Design review of a nanobody against a MetQ/NlpA family binding protein

An arginine near the end of a helix, beside a short strand, marked the site studied on this bacterial MetQ/NlpA family ABC transporter substrate-binding protein. All structures and binding effects described here were computed estimates, and only experiments could confirm them.

Target sequence: MKTLLRLAQAAGVLLALTANAVADEPLKIATSAGPVGQLAAFAAKLAKDKGQDVKIVELSDWVALNEVVNSGDVDANLFQHATYLAIQNKQRGFNLVQVDKVGVIAPVGLFSKKIKSLDEIKPGDSVAIPNEPLNGARGLILLERAGLIKLTPGKGFSVSRFDHREPQEPEDRRTRSGPDLSLARRRHAALVNITYLIPAGGDPKSALLIDRTVDDGLVLRFTARPDKKDDPRLKAFIQVFNSPEVKKFIENKLPAFIPAGFSS

Starting nanobody (119 residues): QVQLQESGGGLVQAGGSLRLSCAASGSVTRINRAGWYRQAPGKLRELVAAISSTGRTDYADSVKGRFTISRDNAKNTVYLQMNSLKAEDTAVYYCNAVVRLRDPTASYWGQGTQVTVSS

The predicted pose of the binder on its target:
């Protein structure tokens, strides 16, 4: 009887220690470098004030952001929308999932080193288009809304650079998902997602035209392994992220970024 | 910031008419190009009509001769007059406007207004 009671007391102490270990293990979130990292760091500071320790790991290699989630080196990432994730899952053999609808939209804009307003774009001017399919399609749609090109009706985000009436541009470079400020110097303008522009030293306020489209498919959302999507630490952090304070941070501190999916 | 507010939607009998309005408010210097788009359930959003800053218009083939886009620059408002409405015109109608601000020109969307055409 005394031996069984001491084992029960030891098990009770071990359970208390494991409860403390769960509370002490920091949640790790990987992000793209720059503005999304700043956003995640702000949310992590709020989480700290509520007793949750969250570590933000910024990576410049966007392919690595899904690798570290898939391997379990981090618990989740924040950098990508559904279309990018779907391509990565297929290409890399991952099964990662987006968690919650809350996030942020990084617009595509039209930028130039040569001209200062949209009205200065004339027929025959060249525009560099992102090689990444969704940002490319967003850019073409933005040009159509500005009346600069016509697109095949009804294609939405499936539009490619070959669907517009502009001359073929030499943009089929397998390496180009980031900002290309050198093309902006040689061409009249370039379509650039601000998530690439800002780390390369560009200013979103210099855009000739910026897209303010809000669509669920554009939202940069938390992404995790399926077996981690219901992790209580991740859910708690997303609840902190989904707050008026974080929404105000996006609106006030991240120029051109759009809060999306917030409850408030 | 800029908000686009659509109005004028509702239920209408086939063959009837509606006039949609899109009023831009906030820090708007000028509306450049504007347009009306529509989205039926399960379909992608499609262009219905567009109007340039100088008043040039462009229409989807399915609405030519029935719909007229216009603008009132003094009120920062864009209109869509919809005549001879058909059941296939049933959709949520969205305003898009390219708006000149102090810094970048930006493309904004309204929240949408439902148009339902009954037989």

Residues are numbered sequentially along each chain, without an antibody numbering scheme. In the starting model, the binder's Arg33, Asn96, Val98 and Trp109 surrounded the end of the target helix at Arg145, while the CDR3 backbone hydrogen-bonded to the target's Ile210 and Arg212. Each candidate was built on, and compared with, the best design up to that point, called the template.

Candidate 1. The R33T variant showed poorer predicted binding. The binder's Arg33, in CDR1, had hydrogen-bonded to the backbone of target Arg145 and lain against Ala146 and Gly147. With threonine, the complex could not be modelled reliably. Exposed carbonyls at a helix end suit a long, positively charged donor, and threonine probably fell short of them. The template was kept.

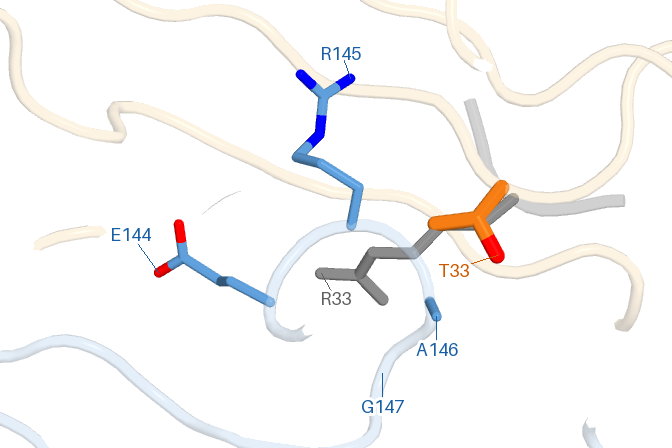
R33T beside target Arg145, Ala146 and Gly147, with the old side chain in gray, the new one in orange and target residues in blue. These views use one predicted model apiece and draw its polar contacts as dashes; some don't hold up in repeat predictions, and the text doesn't count them.

Candidate 2. When A106F and S107R were introduced into CDR3, the prediction was looser binding. The binder's Ala106 had rested on target Arg212, and Ser107 had made backbone hydrogen bonds with Ile210 and Arg212. The variant had no dependable placement. Added bulk, or positive charge near the target's arginines, could have been responsible, but the mutations were not separated here. Neither was retained.

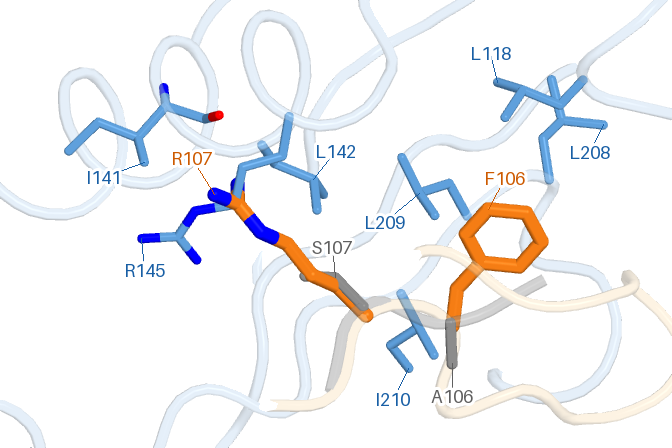
A106F and S107R laid onto the template's pose, near target Leu142, Arg145, Leu209 and Ile210.

Candidate 3. With P104E made in CDR3, binding was expected to be greatly improved. The binder's Pro104 had sat against target Ala207 and Ile210, whereas glutamate formed a salt bridge with Arg212. Elsewhere, the binder's Tyr37 gained a hydrogen bond and close contact with target Glu144, and Thr105 stopped leaning on target Leu209. Pairing an acid with the target's arginine was the likeliest source of the gain, although removing proline may also have relaxed the loop. This became the template.

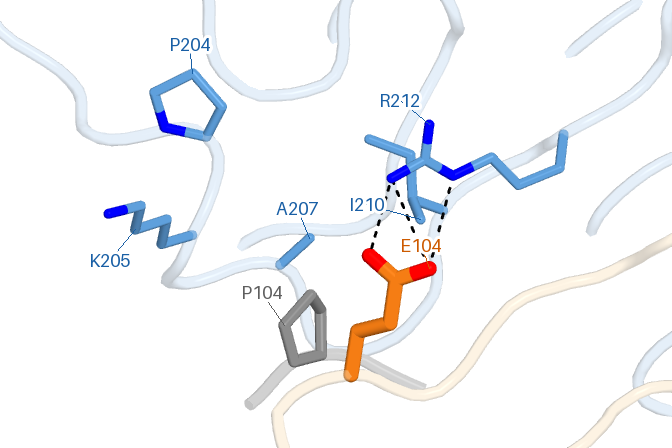
P104E with target Ala207, Ile210 and Arg212.

Candidate 4. Against this target, D58Y was computed to be strongly unfavorable. The binder's Asp58, in CDR2, had formed a salt bridge with target Lys150, and tyrosine merely lay against that lysine. The binder's Arg33 also lost a hydrogen bond to the backbone of target Glu144 and its packing against Arg145. The cost may therefore have combined a lost charge pair with a disturbance at the helix end. Asp58 stayed.

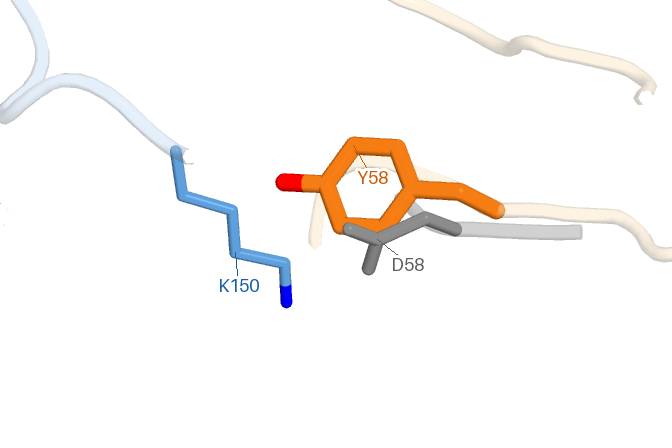
D58Y next to target Lys150.

Candidate 5. The pair R30Y and A106L was predicted to be affinity-reducing. In CDR1, the binder's Arg30 by now only grazed target Asp119, as did the tyrosine. In CDR3, Ala106 had brushed target Leu209, Ile210 and Arg212, while leucine settled against Arg212. The salt bridge from the binder's Glu104 to that arginine disappeared. Leucine may have displaced a more valuable interaction, though neither mutation was tried alone. The template stood.

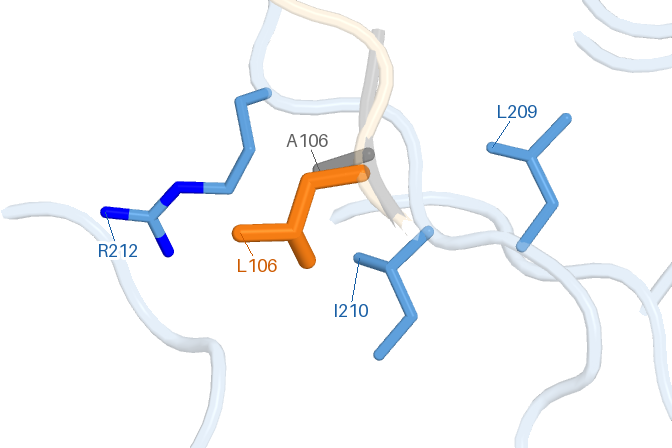
A106L among target Leu209, Ile210 and Arg212.

Candidate 6. The variant with N32L and N96M showed better predicted binding. The binder's Asn32, in CDR1, had only skimmed target Asp119, and leucine made no lasting contact. In CDR3, Met96 lay against target Arg145 as asparagine had, and its flexible, nonpolar chain plausibly suited the arginine's hydrocarbon stem. The binder's Tyr37 gained packing with Arg145, and Ser107 a hydrogen bond to it. Lost were the binder's Arg33 packing with Arg145, its Val98 packing with Leu209, and the salt bridge from Asp58 to target Lys150, which thus appeared dispensable. The credit could not be divided, and both mutations entered the template.

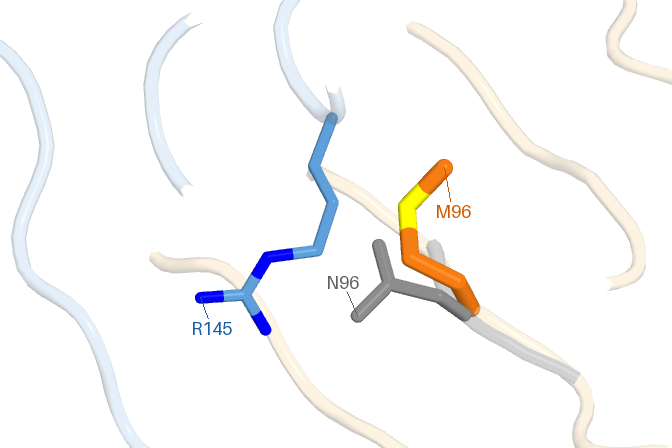
N96M against target Arg145.

Candidate 7. Introducing R33M led to much looser binding in the prediction. The binder's Arg33 had still been bonded to the backbone of target Arg145 and in contact with Ala146 and Gly147, and the variant could not be positioned with certainty. Methionine offers length but no charge or side-chain donor, which suggested that reach alone was insufficient. It was not adopted.

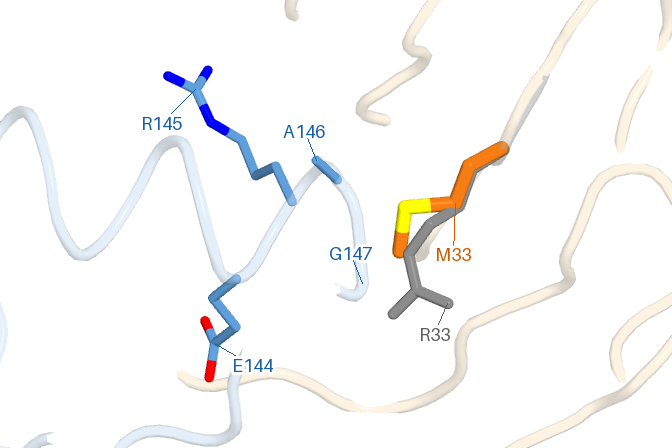
R33M laid onto the template's pose, beside target Arg145, Ala146 and Gly147.

Candidate 8. If R33G were made, binding would be severely compromised, according to the model. Glycine removed the whole binder side chain that had engaged target Arg145, Ala146 and Gly147, and no trustworthy complex emerged. Together with threonine and methionine, this implied that arginine contributed actively at the helix end. Arg33 remained.

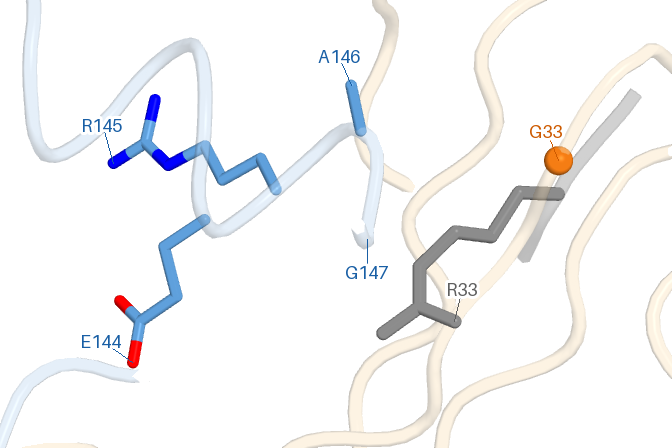
R33G near target Glu144, Arg145, Ala146 and Gly147.

Candidate 9. V98T with T105H, both in CDR3, was modelled as highly unfavorable. The binder's Val98 had lightly touched target Arg145, Ala146 and Leu209, and Thr105 had shared a backbone hydrogen bond with Ile210. The variant's placement was uncertain. A hydroxyl in the largely nonpolar surroundings of Val98, or a ring beside the target strand, could each have been costly. The template did not change.

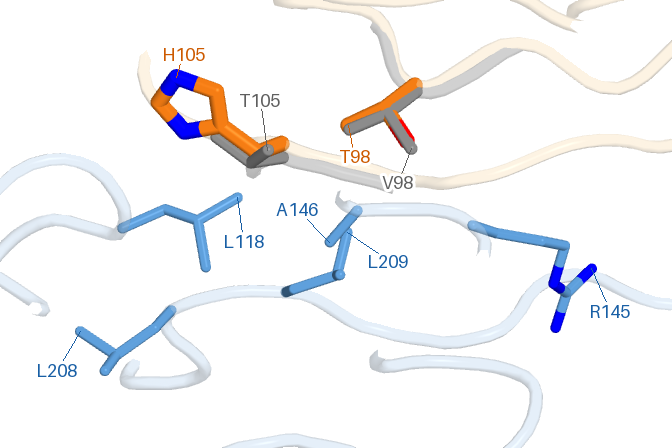
V98T and T105H laid onto the template's pose, near target Arg145, Ala146, Leu208 and Leu209.

Candidate 10. T105H alone was predicted to be sharply affinity-reducing. The binder's histidine preserved the backbone hydrogen bond to target Ile210 and added packing against Leu209, so the contacts did not explain the result. This mutation could have accounted for the previous outcome by itself, and it showed that an added contact need not help. Thr105 was kept.

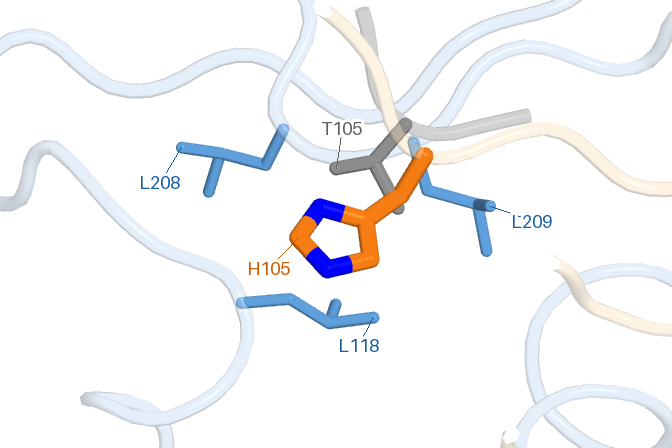
T105H with target Leu118, Leu208 and Leu209.

Candidate 11. The variant carrying M96L and V98T showed far poorer predicted binding. The binder's Met96 had lain along target Arg145, with Val98 at the fringe of Arg145, Ala146 and Leu209, and the new complex could not be resolved convincingly. Branched leucine may have fitted the arginine less well, or threonine may have been too polar. Neither was tested alone, and both were dropped.

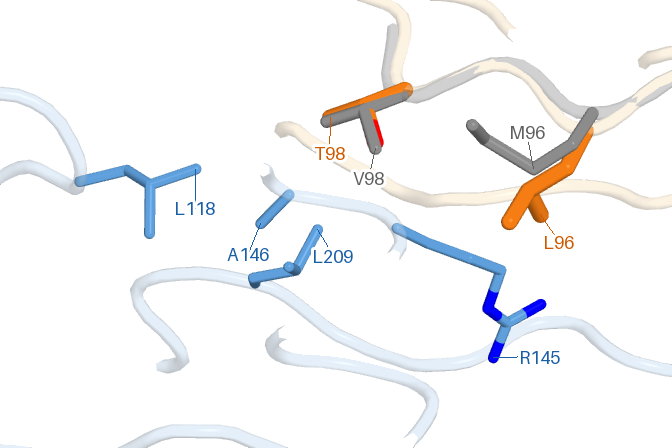
M96L and V98T laid onto the template's pose, near target Arg145, Ala146 and Leu209.

Candidate 12. With V98I and D103G introduced into CDR3, the model pointed to looser binding. The binder's Ile98 made fuller contact with target Ala146 and Leu209 than valine had, while Gly103 gave up the aspartate's faint contact with target Lys205. The binder's Glu104 gained packing with target Ile210, and Tyr37 lost its packing with Glu144. These shifts offered no clear cause, although glycine may have made the loop too flexible. The template was retained.

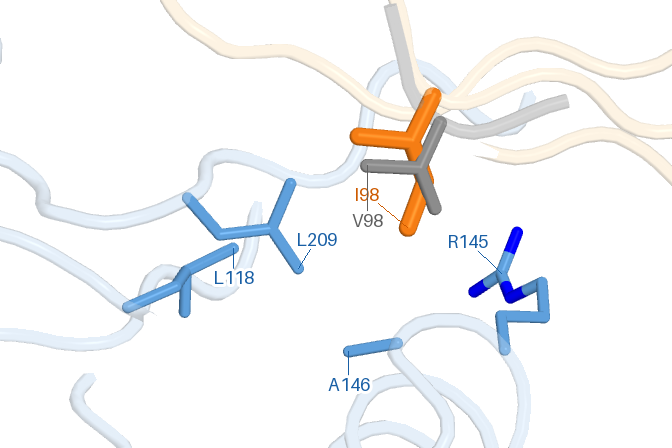
V98I among target Leu118, Arg145, Ala146 and Leu209.

Candidate 13. Were R33L and S107Y made together, binding would be expected to suffer badly. Leucine could not supply the hydrogen bond from the binder's Arg33 to the target helix end. Tyrosine replaced Ser107, which had bonded to target Arg145 and, through its backbone, to Ile210 and Arg212. No reliable arrangement was found. Since the earlier Arg33 replacements had all fared worse, little could be concluded about tyrosine. Neither mutation went forward.

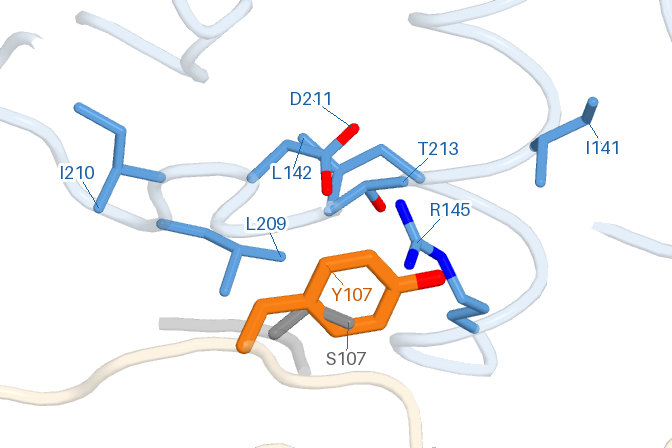
S107Y laid onto the template's pose, near target Leu142, Arg145 and Ile210.

Candidate 14. S107R on its own was computed to be very unfavorable for this target. The binder's Ser107 had bridged target Arg145 and the backbone of Ile210 and Arg212, and with arginine the binding geometry became uncertain. A positive charge close to Arg145 and nonpolar Leu142 was probably a poor match, which may also have affected candidate 2. The template stayed as it was.

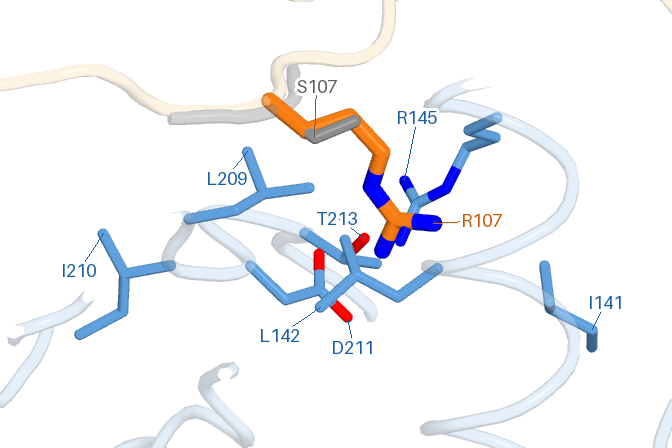
S107R laid onto the template's pose, near target Leu142, Arg145 and Ile210.

Candidate 15. The CDR3 pair S107L and Y108M was predicted to be affinity-enhancing. The binder's Leu107 gave up serine's hydrogen bond to target Arg145 but nestled against Leu142 and Arg145, keeping the backbone bonds to Ile210 and Arg212. Met108 rested on Arg212 as tyrosine had. The binder's Val98 gained packing with target Ala146 and Leu209, and Ala106 with Arg212, while Tyr37 lost its contacts with Glu144 and Arg145. Leucine probably filled a nonpolar space between helix and strand, although its effect was not isolated. Both mutations were carried forward.

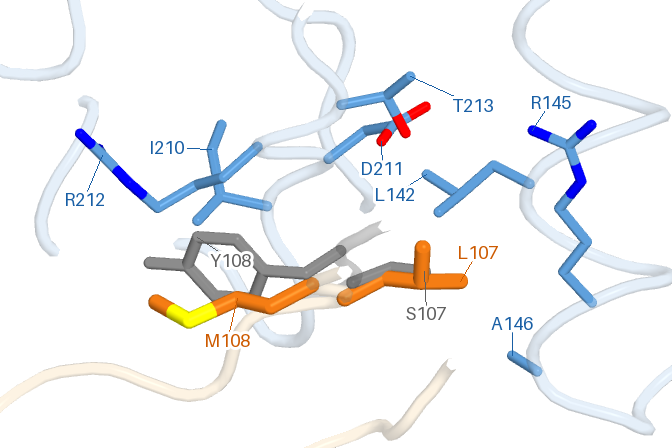
S107L and Y108M with target Leu142, Arg145, Ile210 and Arg212.

Candidate 15 was the best design overall, carrying N32L, N96M, P104E, S107L and Y108M. Its interface was modelled with confidence, and its predicted binding was far better than that of the starting nanobody.

Final sequence: QVQLQESGGGLVQAGGSLRLSCAASGSVTRILRAGWYRQAPGKLRELVAAISSTGRTDYADSVKGRFTISRDNAKNTVYLQMNSLKAEDTAVYYCMAVVRLRDETALMWGQGTQVTVSS

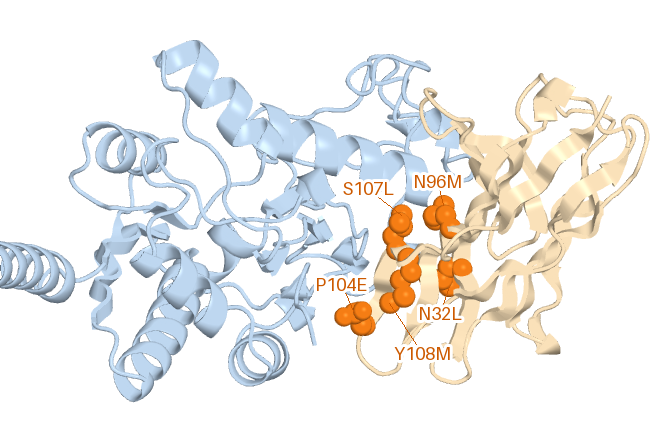
The final complex, with the target in pale blue, the binder in pale orange and side chains that differ from the start as orange spheres.

The predictions favored a binder that held both the target's helix end and its neighboring strand. At the helix, they favored arginine at binder position 33 for the backbone of Arg145, and nonpolar side chains around that target residue: Met96, Leu107 reaching Leu142, and Val98 against Ala146 and Leu209. The binder's framework Trp109, never varied, also lay on Arg145 and hydrogen-bonded to Thr213. Along the strand, they favored backbone pairing from binder positions 105 and 107, with an acid at 104 for target Arg212 and the binder's Ala106 and Met108 alongside. Support for Met96, Leu107 and Met108 came only from paired mutations.

The predictions argued against replacing the binder's Arg33, and against tyrosine at 58, histidine at 105 or arginine at 107. Larger residues at 106 and substitutions at 98 also fared poorly, but only in combinations, so those cautions were less certain.